User: A serine in an Asp-Ser-Leu motif stands out at this site on a bacterial carrier domain-containing protein. What makes an antibody Fv suit the surface around it?

Target: MIRRFVESHMVALEDHPGLGDQDNFFERGFVDSLFATQLIAFLESRLGIVVTDEDLDVANFCSIARVAEFVGRKKSV

Starting Fv: VH: QVQLKESGPGLVAPSQSLSITCTVSGLKLKNAIFNWVRQPPGKGLEWLGMIDFYGNKYYNSTLKSRLSISKDNSKSQIFLKMNSLQTIDDARYYCVRAHLASFNFDYWGQGTLVTVSA VL: QAVVTQESALTTSPGETVTLTCRSSTGVINPDNGPNWVQEKPDHLFTGLIGARGKKNPGVPARFSGSLIGDKAALTITGAQTEDEAIYFCALLYNNVWVFGGGTKLTVL

Predicted structure:
């Protein structure tokens, strides 16, 4: 689910370089900074996660692996 | 507590450059988006530009050639430089944080008044 | 070159519901335009009220709500209070550039 959401918001990529789970998609330029708010809205609306001000660290949201770890932490509480 | 404080020159001669520093406390710069906004006396707000959490910069299209935004993460400072000031640039200049989740302009500095006079 | 238009002034009374609007010269406003509402009170006191998708900032009274209505963004104050007398700005995002409206002076009598 997370991978599909990120891939649907990526800028056009020729012959897909492959979005790896550890790729920082902001730093690599795969998405723009608007994507940060779109991703957080997705996590809240589709996954039912409450994102607090303490959670607002770009390190939580910068790769598929980081987002998955964040989701895992929020759902286990 | 997030606090933003602008420090600027107050008075600027025509055709000279403006430099304003925003000092931020209670927040790491690399986790936030910061905006510069101005309000001329008795008028509305004008967005000047922003710098995001990876250092990407975006500018008001009509002012872009005169503006430069930068930051120093280690000093928790955000900088605005504006060249070729004229009296139409008289305003109170604000440093403003955009909320990462909502893009809301949630923290405002007190602003610093800049007057361009001969 | 988006132009964002707001009512210049509105008058309401305590307890009334009032809606401020924000229109774009580009036409339709969608959630990715991040409609933002900012309140200005005397001595340049700015408060962010509502951001994208109607998200309220902490501490913003429940009577404030943000929505999209047709081709406009709307700020609704349900049960206006005298302390709501202020200037309200909307801002819209187009291609990573924010555009502010001219502001609405709300008077509560």
């Amino acid at each position: 689910m997370i991978r599909r959401f990120v891939e649907s918001h990526m800028v056009a990529l020729e012959d897909h370089p492959g979005l790896g789970d550890q790729d920082n998609f902001f730093e690599r330029g795969f998405v723009d900074s608007l994507f940060a708010t779109q991703l957080i809205a997705f996590l809240e609306s589709r996954l039912g996660i409450v994102v607090t001000d303490e959670d607002l660290d770009v390190a939580n949201f910068c790769s598929i692996a980081r987002v998955a770890e964040f989701v895992g932490r929020k759902k286990s509480v | 507590q997030v606090q933003l404080k602008e420090s600027g020159p107050g008075l600027v001669a025509p055709s000279q450059s403006l430099s304003i520093t925003c000092t931020v406390s209670g927040l790491k710069l690399k986790n936030a988006i910061f905006n510069w906004v101005r309000q001329p006396p008795g008028k509305g707000l004008e967005w000047l530009g922003m710098i995001d959490f990876y250092g990407n910069k975006y500018y008001n299209s009509t002012l872009k050639s005169r503006l430069s935004i930068s930051k120093d993460n280690s000093k928790s400072q955000i900088f605005l430089k504006m060249n070729s000031l004229q009296t139409i640039d008289d305003a109170r200049y604000y440093c403003v944080r955009a909320h990462l989740a909502s893009f809301n302009f949630d923290y405002w500095g007190q602003g610093t008044l800049v007057t361009v006079s001969a | 070159q988006a132009v964002v238009t707001q009512e210049s002034a509105l008058t309401t009374s305590p307890g009334e519901t009032v809606t401020l609007t924000c229109r774009s010269s580009t036409g339709v406003i969608n959630p990715d335009n991040g409609p933002n509402w900012v309140q200005e009170k005397p001595d340049h006191l700015f408060t962010g009220l509502i951001g994208a998708r109607g998200k309220k900032n902490p501490g913003v009274p429940a009577r404030f709500s943000g929505s999209l209505i047709g081709d406009k963004a709307a700020l609704t104050i349900t049960g206006a209070q005298t302390e709501d007398e202020a200037i309200y700005f909307c801002a819209l995002l187009y291609n990573n550039v924010w555009v502010f409206g001219g502001g609405t002076k709300l008077t509560v009598l």

Expert: That serine, Ser33, lies in a loop just before a helix. Nearby are hydrophobic Phe26, Leu34, Ala36, Leu56 and Val58, and several acidic residues. Every structure and binding effect here is computed, and none is measured. H: and L: mark the binder's heavy and light chains, target residues have no prefix, and numbering is sequential along each chain.

User: What happens with H:Asp52 to Gln in CDR-H2 and H:Leu100 to Phe in CDR-H3?

Expert: The pair is predicted to strengthen binding, and both are kept. The leucine touches Ala36 and Leu56, while the phenylalanine also reaches Asp57, Val58 and Phe61, plausibly filling a largely hydrophobic patch better. H:Gln52 only grazes Ser33, which the aspartate lay against. L:Asn96 gains hydrogen bonds to that serine, and H:Ala101 leaves Ile40. Neither replacement can take sole credit.

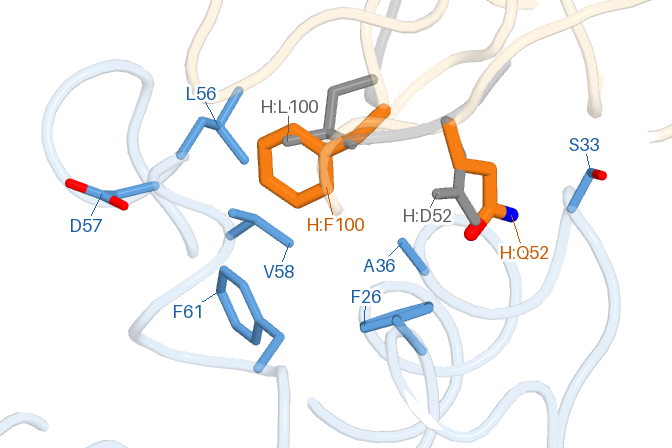
H:Leu100 to Phe and H:Asp52 to Gln near Ser33, Leu56 and Phe61, with the old binder laid onto the new pose, old side chains gray, new ones orange and target residues blue. These views use one predicted model apiece and draw its polar contacts as dashes; a bond that most other predictions lack is treated as absent in the text.

User: And H:Tyr54 to Trp in CDR-H2, with L:Gly34 to Trp in CDR-L1?

Expert: Predicted affinity falls relative to the best design so far. H:Trp54 covers the same surface as the tyrosine, including Phe26, Glu27 and Val58, but lacks its hydrogen bond to Asn24. L:Trp34 finds no lasting contact where glycine skimmed Leu34, and neighboring L:Asp32 loses its bond to Gln38. The added bulk may disturb that loop.

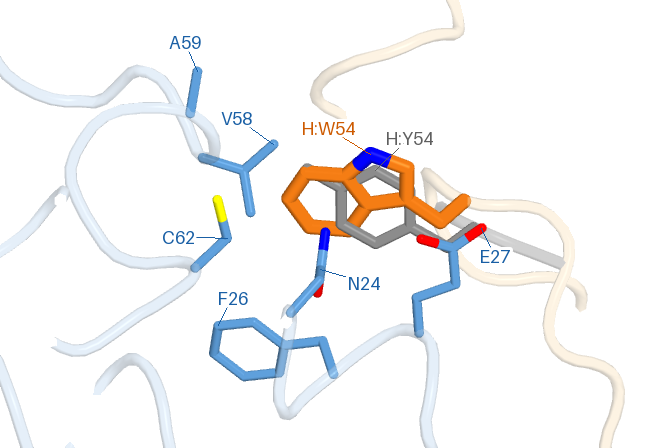
H:Tyr54 to Trp beside Asn24, Phe26, Glu27 and Val58.

User: What about H:Phe53 to Tyr and H:Tyr54 to Phe?

Expert: The calculation sees little difference, so neither is adopted. H:Tyr53 still rests on Phe26 and Val58. H:Phe54 keeps the tyrosine's packing without the Asn24 hydrogen bond, and H:Asn56 picks up Glu27. The rings seem to matter more than the hydroxyl.

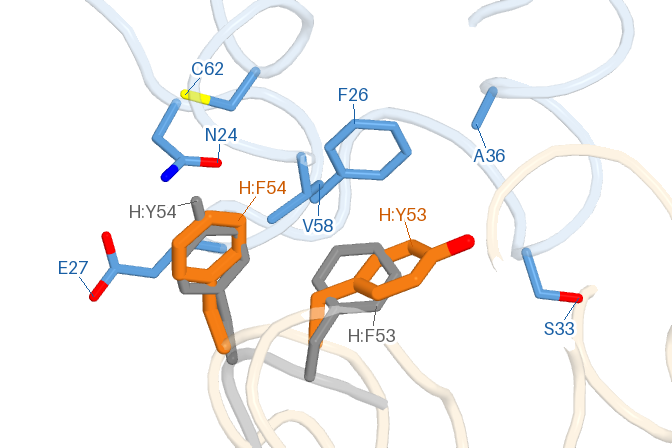
H:Phe53 to Tyr and H:Tyr54 to Phe near Asn24, Phe26 and Val58.

User: How does H:Phe103 to Trp in CDR-H3 fare with L:Asn96 to Leu in CDR-L3?

Expert: It is a predicted loss. The tryptophan meets Ser33 and Leu34 just as phenylalanine does. L:Leu96 stays against Asp32, but its hydrocarbon side chain cannot replace the asparagine's hydrogen bonds to the Ser33 side chain and backbone, which is the likelier cost.

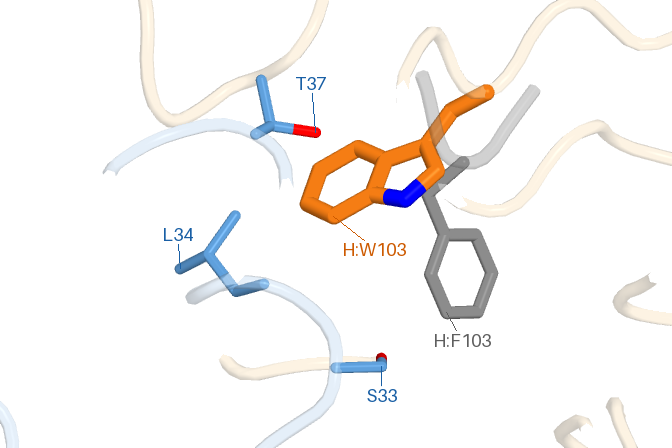
H:Phe103 to Trp beside Ser33, Leu34 and Thr37.

User: Suppose we take H:Phe53 to Arg and L:Gly34 to Pro?

Expert: That is expected to hurt. Arginine holds on to Val58 but gives up Phe26, probably because a flexible, charged chain suits that spot less than a ring. L:Pro34 settles more closely on Leu34 and L:Arg53 gains a salt bridge with Glu44, but H:Ala101 slips off Leu56 and L:Asn96 off Asp32.

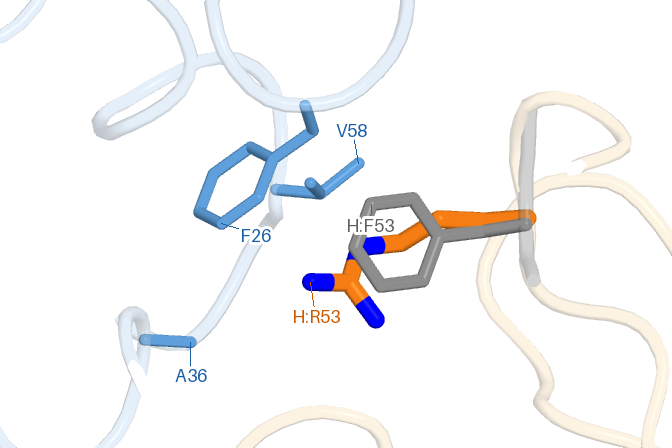
H:Phe53 to Arg near Phe26, Ala36 and Val58.

User: What comes of H:Lys30 to Ile in CDR-H1, with H:Tyr54 to Leu?

Expert: The predicted loss is large. The variant cannot be placed reliably on the target, so its contacts are unknown. It gives up both the lysine that forms a salt bridge with Asp57 and the ring that spans Asn24, Phe26, Glu27, Val58 and Cys62. Either could matter.

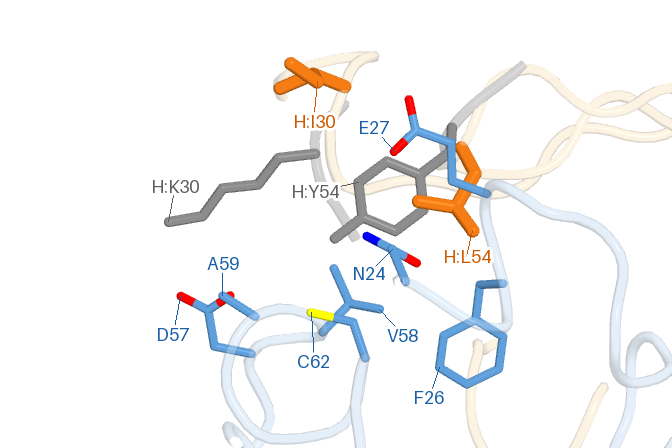
H:Lys30 to Ile and H:Tyr54 to Leu near Asp57 and Phe26, with the variant laid onto the earlier design's pose.

User: And H:Phe100 to Val with H:Ala101 to Val?

Expert: The calculation disfavors them. H:Val100 keeps Leu56 and bonds to Thr37 through its backbone, but loses Ala36, Asp57, Val58 and Phe61. H:Val101 trades Leu56 and its own Thr37 bond for Ile40, and H:Asn31 loses its hydrogen bond to the Val58 backbone. Valine looks too short to stand in for the ring.

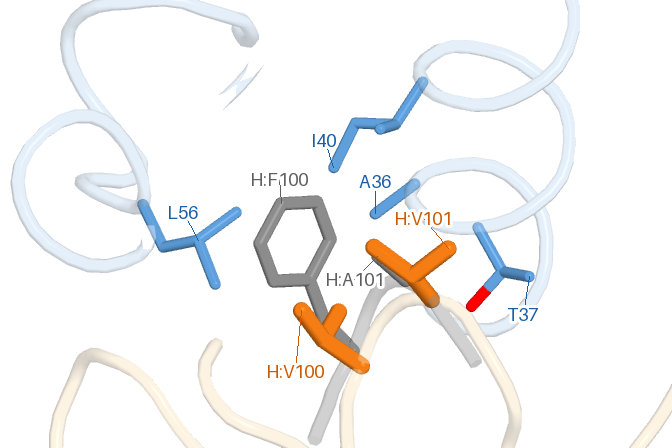
H:Phe100 to Val and H:Ala101 to Val near Thr37, Ile40 and Leu56, with the old binder laid onto the new pose.

User: What does H:Phe53 to Arg do alongside H:Tyr54 to Ile?

Expert: Together they are predicted to weaken binding sharply. No trustworthy pose emerges, so there are no new contacts to compare. Both rings that cover Phe26 and Val58 are gone, which may leave CDR-H2 without its anchor.

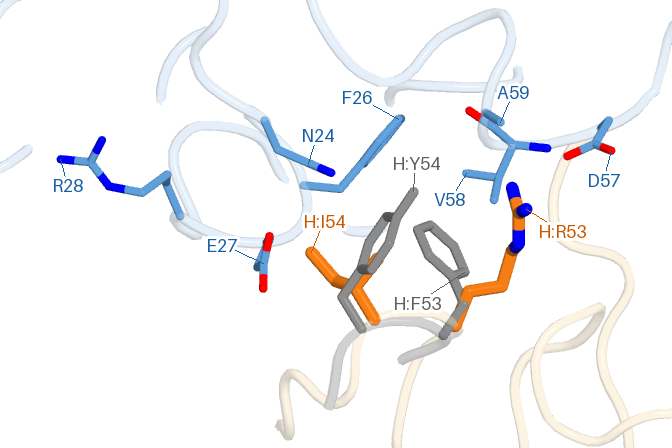
H:Phe53 to Arg and H:Tyr54 to Ile near Phe26 and Val58, with the variant laid onto the earlier design's pose.

User: How about H:Gln52 to Asp and H:Phe100 to Gln?

Expert: Predicted affinity falls steeply. The restored aspartate hydrogen-bonds to Ser33, but L:Asn96 loses its bonds there and L:Asp32 lets go of Gln38. Polar H:Gln100 merely brushes Ala36, Leu56 and Val58, where phenylalanine sits snugly. This suggests the patch needs a hydrophobic partner.

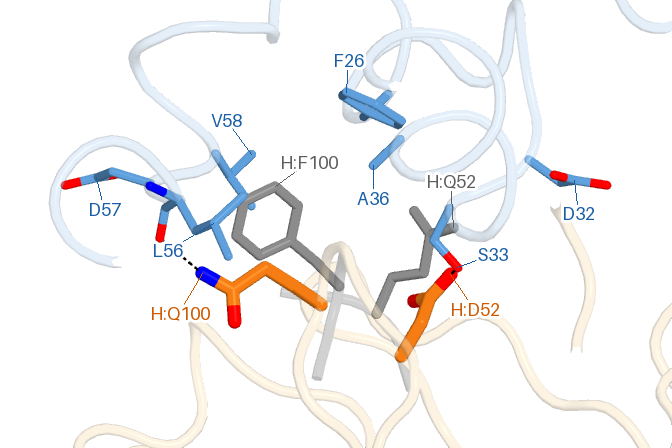
H:Phe100 to Gln and H:Gln52 to Asp near Ser33, Ala36, Leu56 and Val58.

User: In the light chain, what about L:Gly34 to Asn and L:Leu93 to Ile?

Expert: Predicted binding stays about level, and neither is kept. L:Asn34 moves against Leu34, while L:Ile93 gives up the leucine's contact there and only skims Ser33. One contact may simply offset the other.

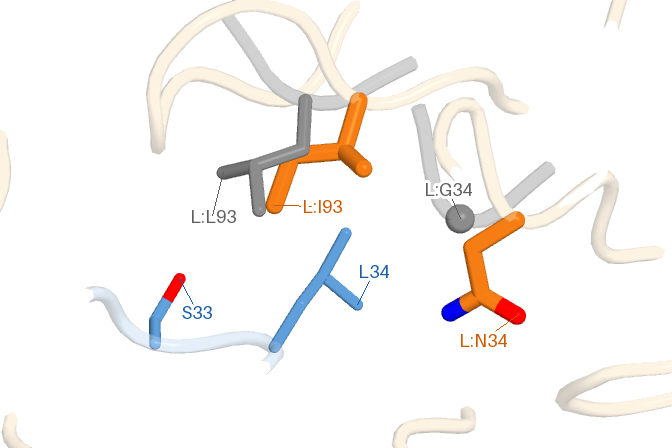
L:Gly34 to Asn and L:Leu93 to Ile beside Ser33 and Leu34.

User: And L:Pro31 to Thr in CDR-L1, with L:Asn96 to Asp?

Expert: This is a predicted gain, and it becomes the best design so far. Threonine, like proline, hardly reaches Leu34. L:Asp96 keeps the Ser33 hydrogen bonds, and a carboxylate is a good acceptor, though it sits near the like-charged Asp32. Meanwhile H:Phe100 leaves Asp57 and Val58, meets Ile40, and bonds to Thr37 through its backbone. Which replacement drives the gain is unclear.

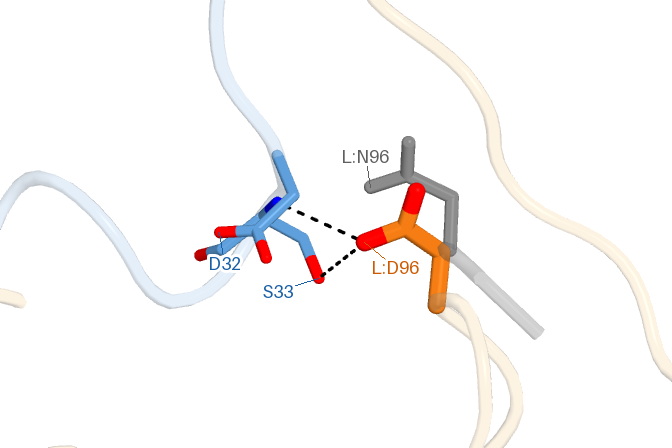
L:Asn96 to Asp beside Asp32 and Ser33.

User: What follows from H:Asn56 to Tyr in CDR-H2 and H:Ala101 to Leu?

Expert: They are expected to hurt. H:Tyr56 trades a hydrogen bond to the Phe26 backbone for contact with Arg28 and Gly29. H:Leu101 touches Ile40 and Leu56, as alanine already does, and adds a backbone bond to Thr37. However, H:Gln52 loses its hold on Ser33 and H:Tyr54 its bond to Asn24, so the larger side chains may displace CDR-H2.

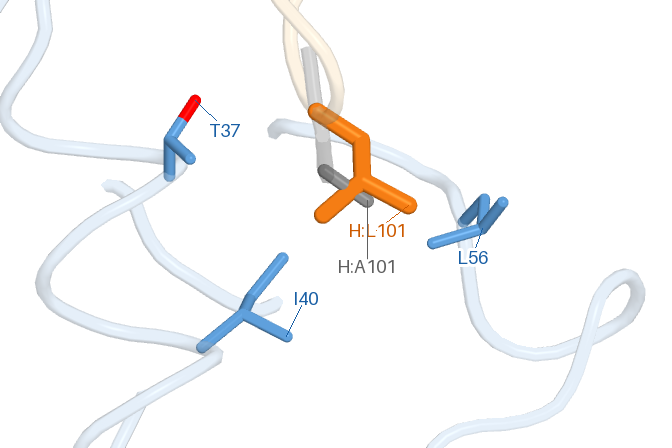
H:Ala101 to Leu near Thr37, Ile40 and Leu56.

User: What if L:Gly34 to Asn comes with L:Asp96 to Trp?

Expert: The calculation strongly disfavors that. L:Asn34, like glycine, only grazes Leu34. The tryptophan lies on Asp32 and Leu34 without the aspartate's hydrogen bonds to Ser33, and H:Gln52 and H:Tyr58 also lose contacts with the serine. Since L:Asn34 appears earlier in a neutral pair, the tryptophan is the likelier cause.

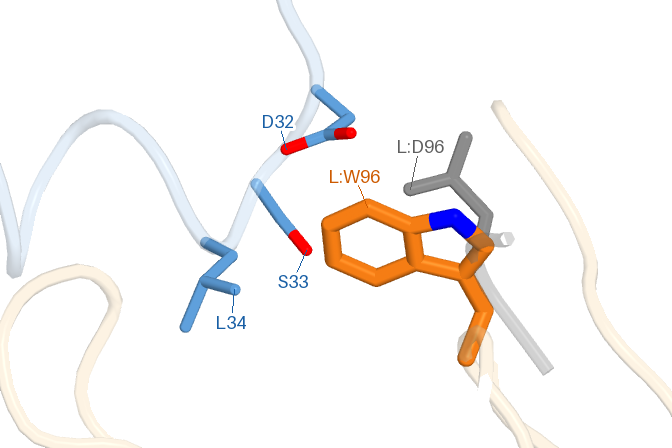
L:Asp96 to Trp beside Asp32, Ser33 and Leu34.

User: And H:Tyr54 to Ile with L:Leu93 to Pro?

Expert: That round brings a large predicted loss. Isoleucine retains Phe26 and Val58 but misses Asn24, Glu27 and Cys62. L:Pro93 still touches Leu34, though it may strain its loop. Hydrogen bonds from H:Asn31, H:Phe100 and L:Asp32 are lost, while L:Asn33 gains one to Gln38. Branched side chains seem unable to cover as much as a ring at H:54.

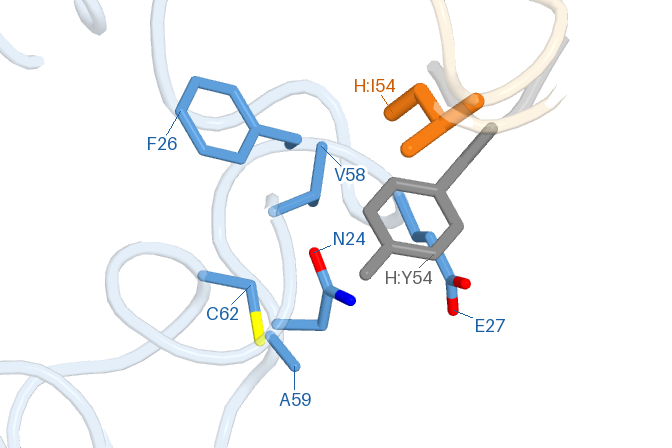
H:Tyr54 to Ile near Asn24, Phe26, Glu27, Val58 and Cys62.

User: What about H:Asn104 to Leu in CDR-H3 and L:Arg53 to Ile in CDR-L2?

Expert: Predicted affinity rises, and both carry forward. L:Ile53 rests on Thr37, where its compact nonpolar side chain may fit better than arginine does on Ala41. Neither residue at H:104 keeps contact with the target, so any effect there is presumably indirect. H:Phe100 regains Asp57 and Val58 while losing its bond to the Thr37 backbone, and L:Asp96 closes in on Ser33.

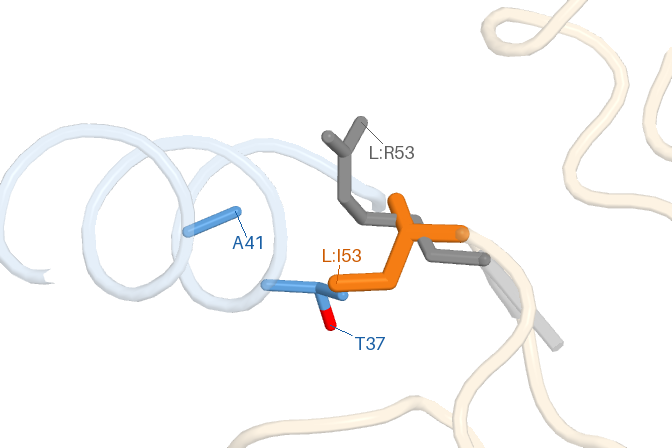
L:Arg53 to Ile beside Thr37 and Ala41.

User: How do H:Ala32 to Ser and L:Asp32 to Asn compare?

Expert: The prediction is essentially unchanged, so they are left out. Neither alanine nor serine at H:32 engages the target. L:Asn32 hydrogen-bonds to Gln38 as the aspartate does, suggesting that the charge is dispensable.

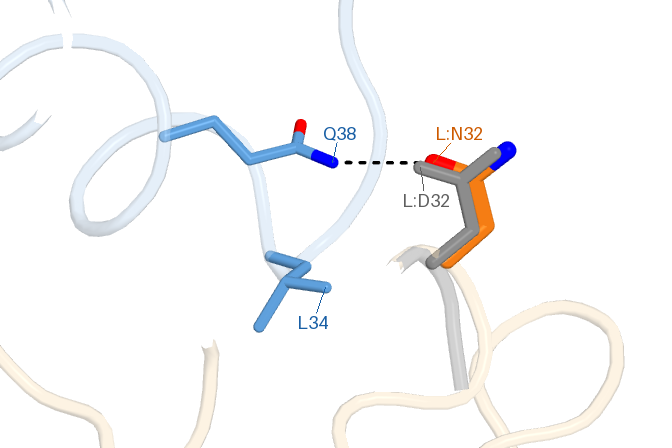
L:Asp32 to Asn near Leu34 and Gln38.

User: And L:Asp32 to Asn with H:Tyr58 to Phe in CDR-H2?

Expert: The calculation rates this about even with the best design so far, which stays. The Gln38 bond survives, and phenylalanine lies against Ser33 as tyrosine does, so the hydroxyl apparently adds little.

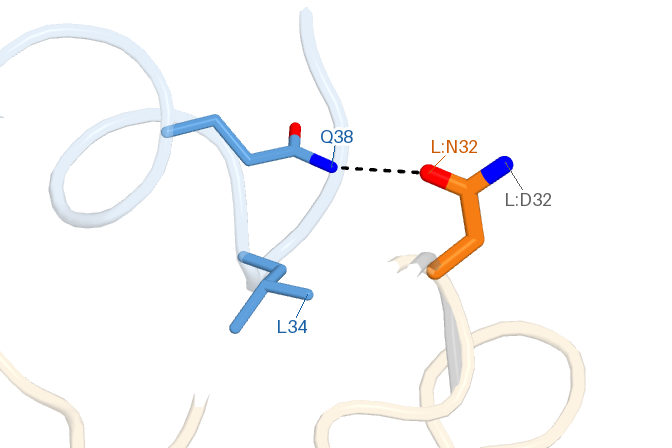
L:Asp32 to Asn shown with Gln38 and Leu34.

User: What happens with H:Tyr58 to Leu and H:Phe100 to Tyr?

Expert: They are expected to hurt badly. H:Leu58 loses the ring's contact with Ser33, and H:Gln52 comes away from the serine too. H:Tyr100 gains hydrogen bonds to the Leu56 and Val58 backbones but loses Ile40, Asp57 and Phe61. Its hydroxyl may keep the ring from seating fully, though the two replacements cannot be separated.

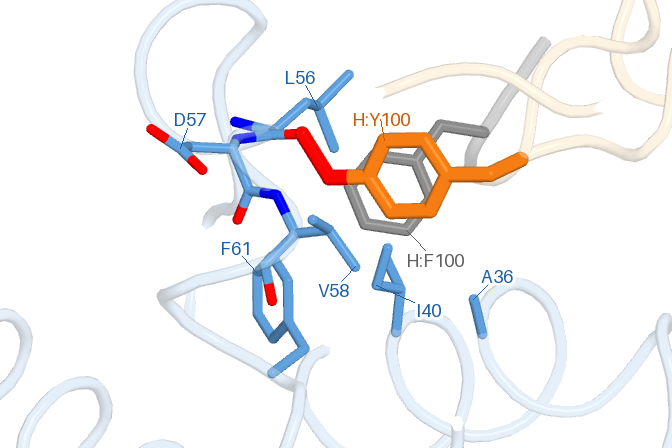
H:Phe100 to Tyr near Ala36, Ile40, Leu56, Val58 and Phe61.

User: Which design is best overall?

Expert: It is the one combining H:Gln52, H:Phe100, H:Leu104, L:Thr31, L:Ile53 and L:Asp96. It is predicted to bind far better than the starting design, with moderate confidence in the modelled interface.

Final Fv: VH: QVQLKESGPGLVAPSQSLSITCTVSGLKLKNAIFNWVRQPPGKGLEWLGMIQFYGNKYYNSTLKSRLSISKDNSKSQIFLKMNSLQTIDDARYYCVRAHFASFLFDYWGQGTLVTVSA VL: QAVVTQESALTTSPGETVTLTCRSSTGVINTDNGPNWVQEKPDHLFTGLIGAIGKKNPGVPARFSGSLIGDKAALTITGAQTEDEAIYFCALLYNDVWVFGGGTKLTVL

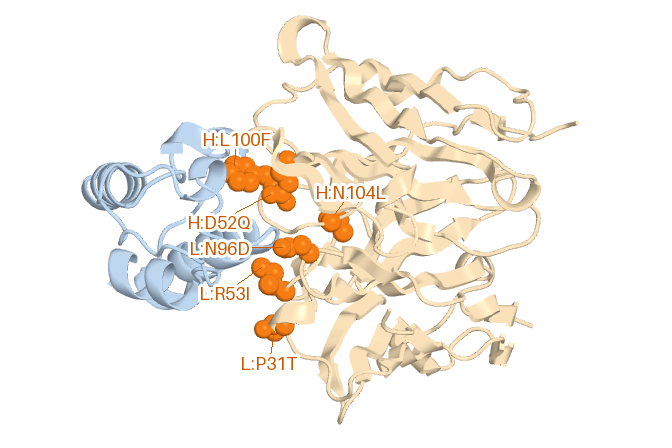
The whole final complex, with the target pale blue, the binder pale orange and side chains that differ from the start as orange spheres.

User: So what does this target want from a binder?

Expert: The predictions favor aromatic rings on its hydrophobic surface: phenylalanine at H:100 against Ala36, Ile40, Leu56, Val58 and Phe61, and phenylalanine or tyrosine at H:53 and H:54 over Phe26 and Val58. Around Ser33, they favor a small hydrogen-bonding residue such as aspartate at L:96, with H:Gln52 and a ring at H:58 alongside.

The favored design also sets H:Phe103 and L:Leu93 on Leu34, L:Ile53 on Thr37, and a hydrogen-bonding side chain at L:32 by Gln38. At the edges, H:Lys30 and L:Lys55 pair with Asp57 and Glu44.

Because replacements come in pairs, advice on any single position is an inference. The calculation argues against arginine at H:53, branched aliphatic residues at H:54, short or polar residues at H:100, anything bulkier than alanine at H:101, and large hydrophobic residues at L:96.